Nanobody designs against riboflavin synthase

The target was riboflavin synthase from Candidatus Sysuiplasma superficiale, possibly a single domain of the enzyme that completes riboflavin biosynthesis. The site combined a helix near the C-terminus, the tail beyond it, a second helix and neighboring strands and loops.

Target sequence: MFTGIVEGTATVRSVERRSGSIRLSVGFGKGRIASIGDSIALNGVCLTAVNCRPGMVSFDVVPETLRRTNLGELKKGDAVNFERSMKSSDLIGGHIVAGHIDGTGRIVSVGRDGGSVRMVISVPPEIGEMISDKGFVAVDGASLTPAEVSRSGFTIYLIPQTLERTVFKERRKGDLVNIEVDIFAKYVKKFVEGRLKGR

Starting nanobody (VHH): QVQLVESGGGLVQAGGSLRLSCAASGYTGSIVYIGWFRQAPGKEREGVAAMLPLFRANLYADSVKGRFTISRDKGKNTVYLQMDSLKPEDTATYYCAADFLIGGVIDSDHWGQGTQVTVSS

Co-folded model of the target and the binder:
């Protein structure tokens, strides 16, 4: 499990294609070491480390993940948000983030709003109806409070600290972002709605 | 491909018991959400019982709380619904539904074909 407080960005070092899957190798600056079997969220996607060297971790990424997340578009040199999995003794600073991507959104506008960046994200209706302006959404693994919520999209406001620590400093109109809705609320809603109107 | 297969339905007298099974196959990864839903003729489908393994939580409809128990086999992908003290209003088609995690992505909206439960007075 994760908190949605991104630790920083990592750099794609290689993408090795295999029969519809990839071996993704990612560089983590000095001293950011993981062990084989550790869970790391890359752009909010929970992945398992399969190879570890000083400053670099490799992951196997299956075809479903490539098709349904922005990991399928990664190239050598690209930046990704990262967060290491929580230990049982860790304090939660954001909200609970599973690292379980519901789908992708697309940035449809980027602009300044005072000292912040205003970013409008479009989503498929089935995702948009699960987002509340009274809760949280994870965008590329970053826990954020959505504004101006509709079935087709929402707005986020990014403060300078968030921009500095995340890929959002580089995100542009047209970019895909990974979306995770509040997973607990999602499944409570699915349970209740199955009672009220079916599938 | 993912398959959910229900079994254990049938005809039972009021006050009796049944145990439903849902066997999940054809997926790689883990269960995020699995549960039982029911639909009586002319009524909307309703949640009966569900498991959220990540949160170590079970959900129950108020109408079945204390009478029905959801459980799971250790190391198997079979989920059970133990139904005790059955009432005629429990008569319905019972469906198993699940969402799975595959490579950090939710693979959602898998449903079984359903199994009939009929409770006679």
């Amino acid at each position: 499990m994760f908190t949605g407080i991104v630790e920083g960005t990592a750099t794609v070092r290689s993408v090795e294609r295999r029969s519809g899957s990839i071996r993704l190798s990612v560089g983590f600056g000095k001293g950011r070491i993981a062990s084989i079997g550790d869970s790391i969220a890359l752009n909010g996607v929970c992945l398992t480390a399969v190879n570890c060297r000083p400053g670099m971790v490799s992951f196997d990424v299956v075809p479903e993940t490539l098709r349904r997340t922005n990991l399928g578009e990664l190239k050598k040199g690209d930046a990704v948000n990262f967060e290491r999995s929580m230990k049982s003794s860790d304090l939660i600073g954001g909200h609970i983030v599973a690292g379980h991507i519901d789908g992708t959104g697309r940035i449809v506008s980027v602009g300044r709003d005072g000292g912040s960046v205003r970013m409008v994200i479009s989503v498929p209706p089935e995702i948009g109806e699960m987002i509340s302006d009274k809760g949280f959404v994870a965008v590329d693994g970053a826990s954020l409070t959505p504004a101006e919520v509709s079935r087709s999209g929402f707005t986020i406001y990014l403060i300078p600290q968030t921009l500095e620590r995340t890929v959002f400093k580089e995100r542009r109109k047209g970019d895909l972002v990974n979306i995770e809705v509040d997973i607990f609320a999602k499944y409570v809603k699915k349970f209740v709605e199955g009672r009220l109107k079916g599938r | 491909q993912v398959q959910l297969v229900e079994s254990g339905g049938g005809l039972v007298q009021a006050g009796g018991s049944l145990r439903l099974s849902c066997a999940a196959s054809g997926y790689t990864g883990s269960i995020v959400y699995i549960g039982w839903f029911r639909q009586a003729p002319g009524k909307e489908r309703e949640g009966v019982a569900a498991m959220l393994p990540l949160f170590r939580a079970n959900l129950y409809a108020d109408s079945v709380k204390g009478r029905f128990t959801i459980s799971r086999d250790k190391g198997k992908n079979t989920v059970y619904l133990q139904m005790d003290s059955l009432k005629p209003e429990d008569t319905a088609t019972y469906y198993c539904a699940a969402d799975f995690l595959i490579g950090g992505v939710i693979d959602s909206d898998h449903w079984g074909q359903g199994t009939q439960v009929t409770v006679s007075s």

Both chains are numbered sequentially, without an antibody numbering scheme. All structures and binding outcomes here were computed, not measured. Each candidate carried replacements in the binder and was compared with the baseline, the best design up to that point. Replacements were carried forward only where stated.

1. Y33D + G103S. Binder Tyr33 in CDR1 had packed against target Tyr187, and the backbone of Gly103 in CDR3 had hydrogen-bonded to target Thr65. Predicted affinity decreased sharply. No reliable pose emerged, so the new contacts were unknown. Exchanging an aromatic ring for a charge may have been costly, as may restricting a flexible glycine.

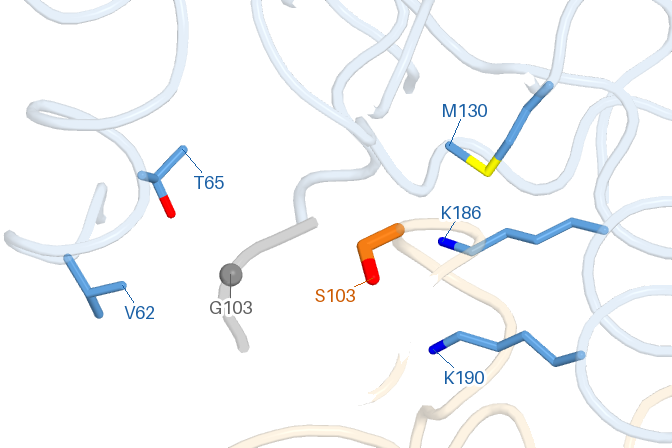
G103S overlaid on the earlier pose near target Val62 and Thr65, with the old side chain gray, the new one orange and target residues blue. In every panel, a dashed line is a polar contact in that particular model; the text counts only contacts that most of the models share.

2. V32I + V105L. In CDR1, Val32 had rested on target Tyr187, while CDR3 Val105 lay against target Thr65 and Arg68. Predicted affinity decreased. Ile32 added a contact with target Ile183, and Leu105 shifted toward target Glu64. Binder residues 104 and 105 formed backbone hydrogen bonds to target His100, but those from Gly104 to target Ile101, Ile106 to target Arg68 and Glu46 to target Gly194 disappeared. The longer leucine may have displaced the loop.

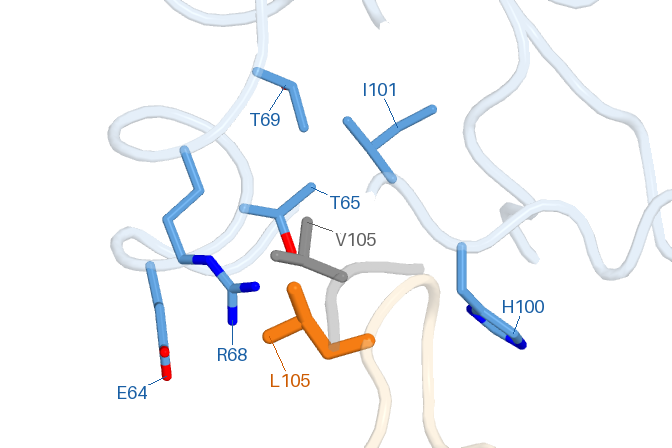
V105L beside target Glu64, Thr65, Arg68 and His100.

3. L59I + I106V. CDR2 Leu59 had contacted target Val188 and Phe191. CDR3 Ile106 had packed against target His100 and made backbone hydrogen bonds to target Arg68 and Ile101. This pair increased predicted affinity and became the baseline. Val106 kept all those interactions, whereas Ile59 retained only Phe191, and framework residues 44 to 46 lost contacts with the target's tail. The contacts did not explain the gain, though valine may have fitted more comfortably.

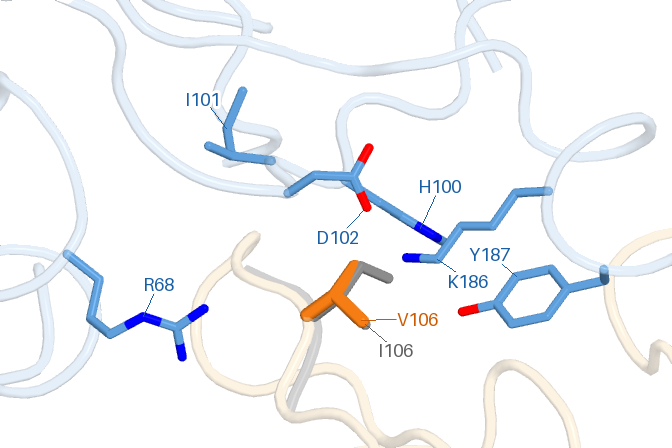
I106V with target Arg68, His100, Ile101 and Asp102.

4. V106I + S108I. Binder Val106 had held the contacts with target Arg68, His100 and Ile101, and Ser108, also in CDR3, had only grazed target Lys186 and Lys190. A large decrease in predicted affinity followed. The complex could not be modelled with confidence. Two larger, branched side chains might have crowded the loop against the target's helix.

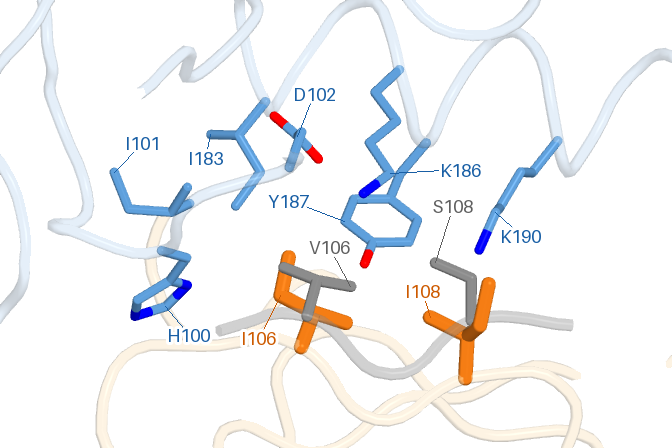
V106I + S108I near target His100, Lys186, Tyr187 and Lys190.

5. D107N + S108Y. Both CDR3 residues had been peripheral, Asp107 brushing target Arg68 and Ser108 the two target lysines, Lys186 and Lys190. Predicted affinity decreased steeply. Asn107 stayed peripheral, while Tyr108 packed against both lysines and hydrogen-bonded to target Asp102 and Lys186. However, binder Asp109 lost its salt bridge to target Lys190. That loss, along with the removal of a negative charge near Arg68, may have outweighed the new contacts.

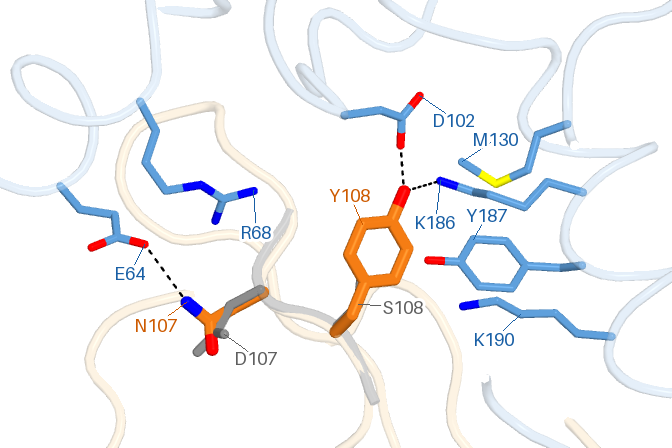
D107N + S108Y among target Arg68, Asp102, Lys186 and Lys190.

6. L54Y + V106I. CDR2 Leu54 had lain against target Met1, and Val106 against target His100. The candidate showed a marked decrease in predicted affinity. Tyr54 left Met1 for His100, while Ile106 reproduced valine's packing and backbone bonds. The ring may have been a poor match for the spot beside Met1, although the return to isoleucine could also have contributed.

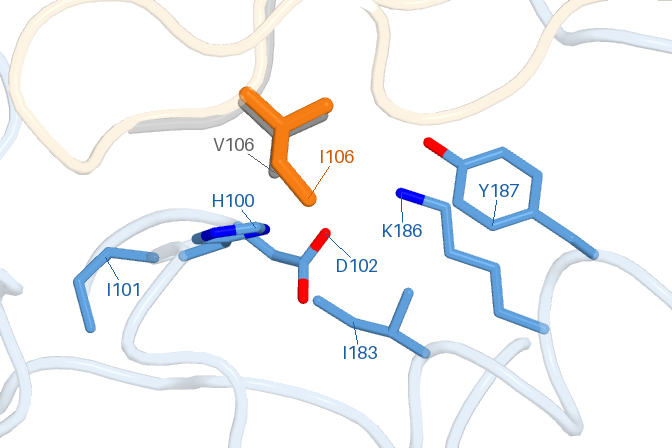
V106I next to target His100, Ile101, Asp102 and Ile183.

7. L101D + G104D. In CDR3, Leu101 had packed against target His100, and Gly104 had paired backbone to backbone with target Ile101. Predicted affinity decreased greatly. Asp101 kept the packing and added a hydrogen bond to His100, but the backbone of Asp104 switched from Ile101 to His100. Binder Gly103 and Val105 both lost target Thr65, and Val105 also lost Arg68. A charged side chain in place of glycine probably distorted the loop's tip.

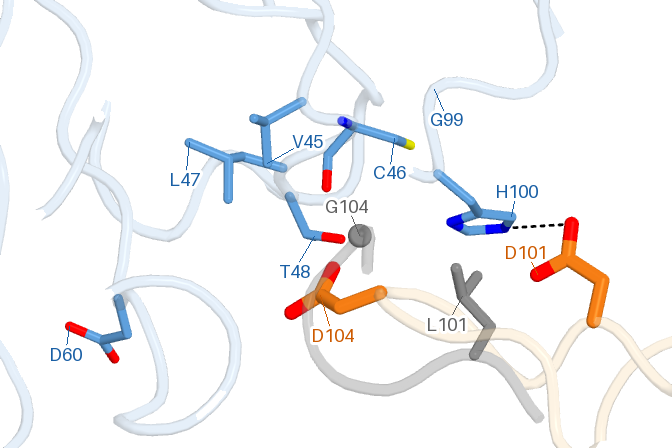
L101D + G104D with target Val45, Cys46, Gly99 and His100.

8. V106I + S108A. The binder's Val106 had bonded through its backbone to target Arg68 and Ile101, and Ser108 had sat at the edge of target Lys186 and Lys190. The decrease in predicted affinity was large. Ile106 still touched target His100 but made neither backbone bond, and Ala108 merely skimmed Lys190. Isoleucine at 106 had now accompanied large decreases with different partners, suggesting that valine suited this baseline better, though it was never tested alone.

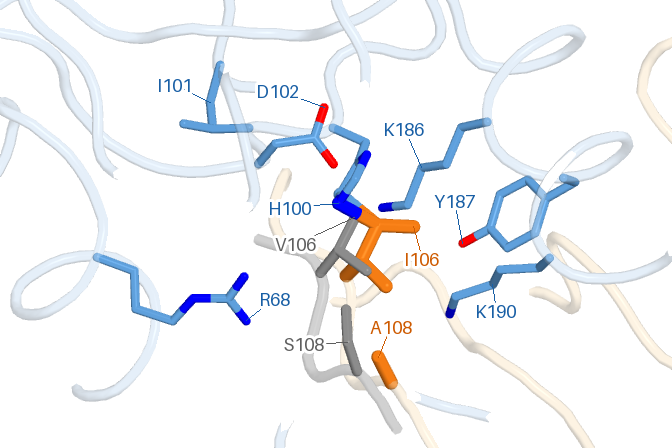
V106I + S108A near target Arg68, His100, Ile101 and Lys190.

9. I59P + L101P. Binder Ile59 had rested on target Phe191, and Leu101 on target His100. With the two prolines, predicted affinity decreased. Pro101 kept its contact, but Pro59 hardly reached Phe191. Binder Leu52 lost target Phe184 and Val105 lost target Thr65, although Asp99 gained a salt bridge to target Lys186. Thinner hydrophobic packing was a plausible cause, as was proline's constraint on the backbone.

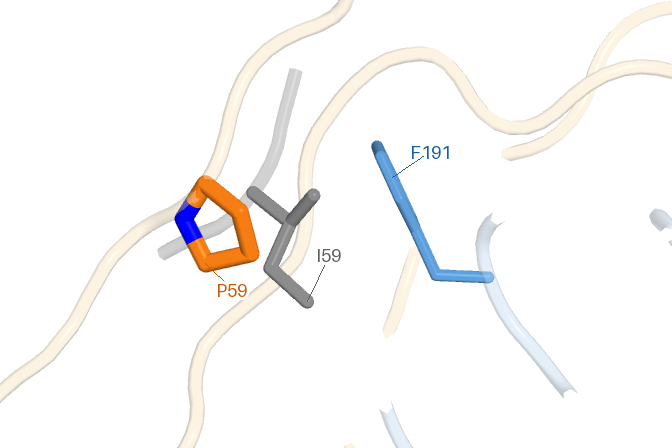
I59P facing target Phe191.

10. S108G + D109R. CDR3 Ser108 had made only glancing contacts, whereas Asp109 had formed a salt bridge with target Lys190 and packed against target Lys197. Predicted affinity decreased substantially. Neither new residue kept a stable contact, and binder Val32 came away from target Tyr187. Placing a positive charge beside these lysines likely turned attraction into repulsion, and glycine may have loosened the loop.

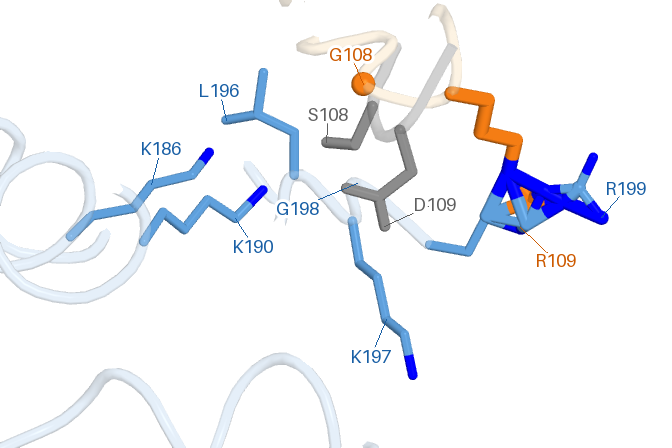
S108G + D109R near target Lys186, Lys190, Lys197 and Arg199.

11. L52W + V106E. CDR2 Leu52 had packed against target Phe184 and Tyr187, and Val106 had lain on target His100. Predicted affinity decreased by a wide margin. The prediction gave no dependable pose. Tryptophan may have been too bulky for the aromatic patch, or glutamate may have been unwelcome near target Asp102.

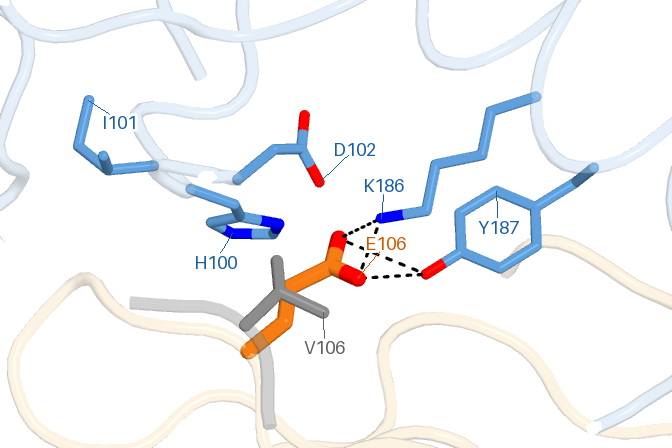
V106E with target His100, Asp102, Lys186 and Tyr187.

12. F55Y + I59E. Both CDR2 residues had occupied nonpolar surface, Phe55 on target Ile96, Ile183 and Phe184, and Ile59 on target Phe191. The result was a steep decrease in predicted affinity. The binder's placement was too uncertain to assign contacts. Both replacements brought polar groups to hydrophobic patches, and the glutamate's charge was probably the harder to bury.

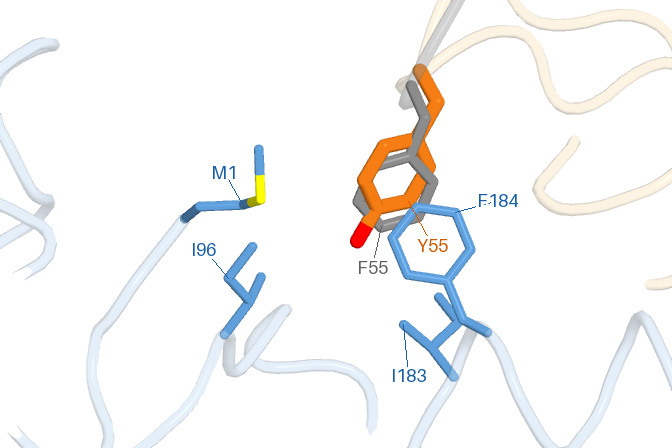
F55Y overlaid on the earlier pose, beside target Met1, Ile96, Ile183 and Phe184.

13. V106F + S108T. Binder Val106 had engaged target Arg68, His100 and Ile101, while Ser108 had lightly touched target Lys186 and Lys190. Predicted affinity decreased. Phe106 spread across target His100, Ile101, Asp102 and Ile183 and kept the Arg68 bond, but lost the backbone pairing with Ile101. Thr108 made no lasting contact. Extra packing apparently did not make up for the pairing. Since the decrease was milder than those with Ile106, size alone did not explain this position.

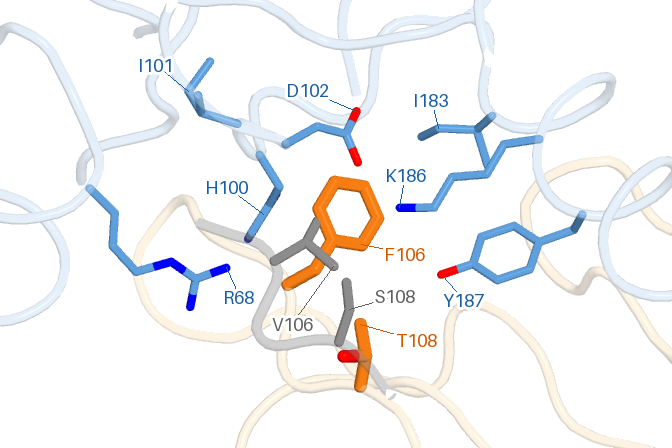
V106F + S108T among target Arg68, His100, Ile101, Asp102 and Ile183.

14. F55Y + I59L. The binder's Phe55 had sat against target Ile96, Ile183 and Phe184, and its Ile59 against target Phe191. This combination decreased predicted affinity. Tyr55 kept the same neighbors, Leu59 regained target Val188, and framework Glu44 formed a salt bridge with target Arg195. These contacts did not account for the decrease, though burying the tyrosine hydroxyl may have carried a cost. Compared with candidate 12, which differed only at 59, leucine fared much better than glutamate.

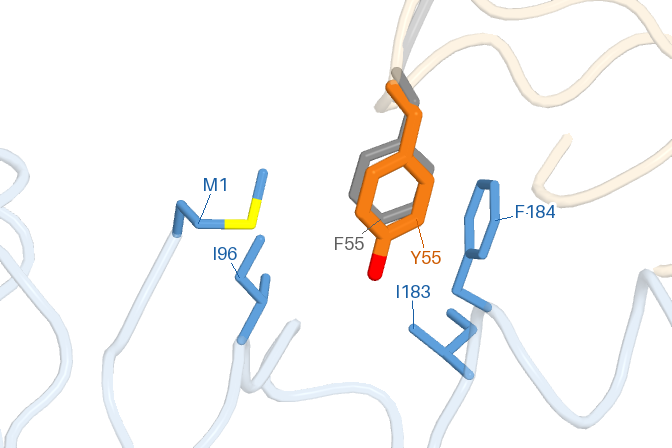
F55Y against target Met1, Ile96, Ile183 and Phe184.

15. Y33F + G104D. Binder Tyr33 had packed against target Tyr187, and Gly104 had shared a backbone hydrogen bond with target Ile101. Predicted affinity decreased sharply. Phe33 preserved its contact, but Asp104 gave up Ile101 and lay against target Cys46. Binder Gly103 and Val105 lost target Thr65, and Val106 lost its bond to target Arg68. The resemblance to candidate 7 pointed to Asp104 as the likely disruptor.

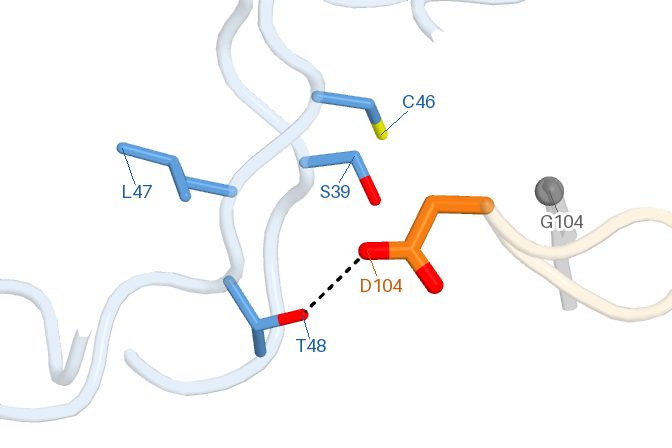
G104D near target Ser39, Cys46, Leu47 and Thr48, with the old binder overlaid on the new pose.

16. L54I + L101Q. CDR2 Leu54 had touched target Met1, and CDR3 Leu101 had touched target His100. Predicted affinity increased, and both replacements entered the baseline. Ile54 reached target Ala98 as well as Met1, while Gln101 stayed on His100. Binder Val105 exchanged target Thr65 for Glu64, Val106 gained target Asp102, and Leu52 lost target Phe184. Isoleucine may have fitted the nonpolar patch better, and glutamine may have suited the polar histidine, but their contributions were not separated.

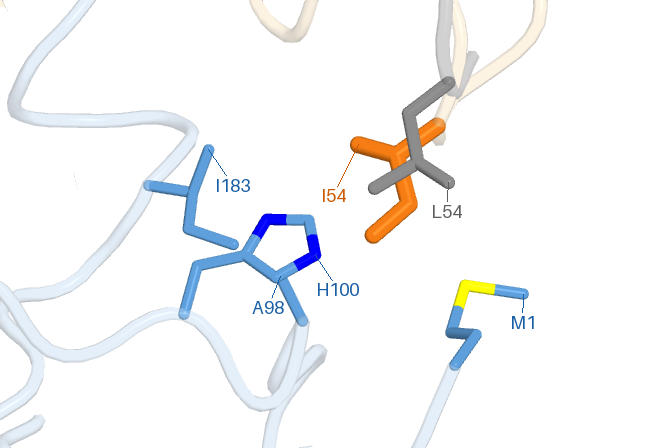
L54I beside target Met1, Ala98, His100 and Ile183.

17. A97G + V105Y. At the base of CDR3, Ala97 had grazed target Leu196, while Val105 had packed against target Glu64 and Arg68. There was a large decrease in predicted affinity. Gly97 had no stable partner. Tyr105 kept valine's neighbors and hydrogen-bonded to Arg68, but backbone bonds from binder Gly103 to target Thr65 and from Val106 to target Arg68 and Ile101 were lost. As with leucine, a larger residue at 105 seemed to unseat the loop.

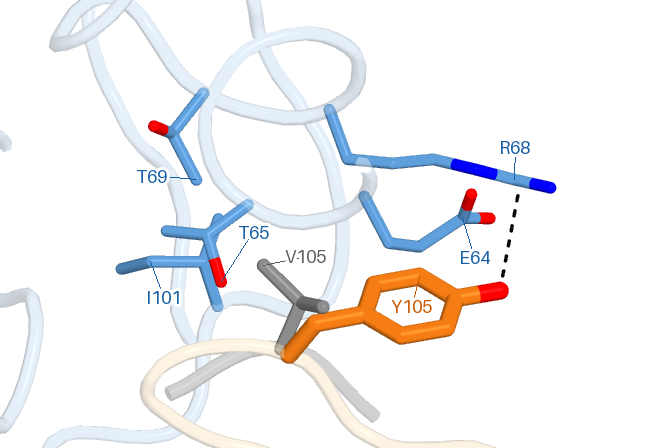
V105Y with target Glu64, Thr65, Arg68 and Ile101.

18. Y33W + G103S. Binder Tyr33 had lain against target Tyr187, and the Gly103 backbone had bonded to target Thr65. Predicted affinity decreased markedly. Trp33 and Ser103 both preserved those interactions, and the only loss was between binder Val105 and target Glu64, which hardly explained so large a change. Ser103 was shared with candidate 1, hinting at a need for glycine, but position 33 had changed both times.

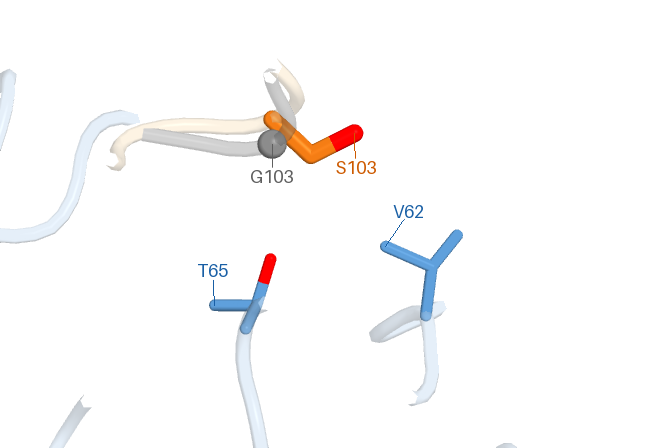
G103S next to target Val62 and Thr65.

The best design was candidate 16, carrying L54I + L59I + L101Q + I106V. Its predicted affinity was far higher than that of the starting nanobody, and its interface was modelled with confidence.

Final nanobody: QVQLVESGGGLVQAGGSLRLSCAASGYTGSIVYIGWFRQAPGKEREGVAAMLPIFRANIYADSVKGRFTISRDKGKNTVYLQMDSLKPEDTATYYCAADFQIGGVVDSDHWGQGTQVTVSS

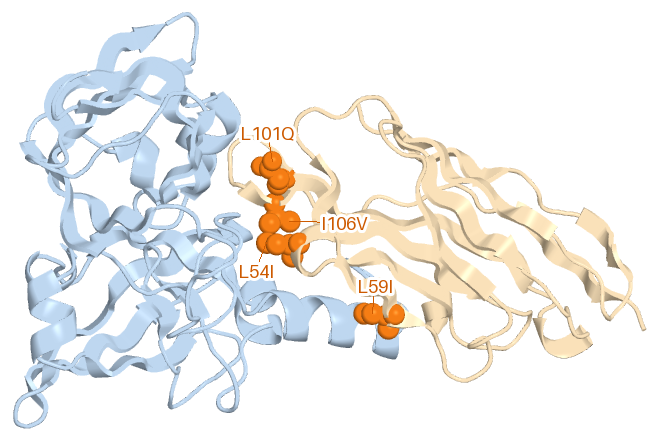
The final complex, with the target pale blue, the binder pale orange and side chains that differ from the start as orange spheres.

The predictions favored a binder that covered the target's hydrophobic face with nonpolar or aromatic side chains. Binder Tyr33 and Leu52 met target Tyr187, while Phe37, Ala50 and Ile59 met target Phe191. Binder Phe55 covered target Ile96, Ile183 and Phe184, and Ile54 covered target Met1 and Ala98. Designs that placed acids or larger rings at these positions fared poorly.

In CDR3, the predictions favored intact backbone hydrogen bonds to target Thr65, Arg68 and Ile101, supported by binder glycines at 103 and 104 and compact valines at 105 and 106. Neutral, polar Gln101 was accommodated against target His100. Binder Asp99 and Asp109 complemented target Lys190, with Asp99 also hydrogen-bonding to Tyr187, and no candidate that replaced Ser108 improved. The changes to avoid were side chains at the two glycines, bulk at 105 or 106, charge at 59 and a positive residue at 109. Because replacements always came in pairs, most of these preferences remained inferences, but added side-chain contacts repeatedly failed to offset a lost backbone bond or salt bridge.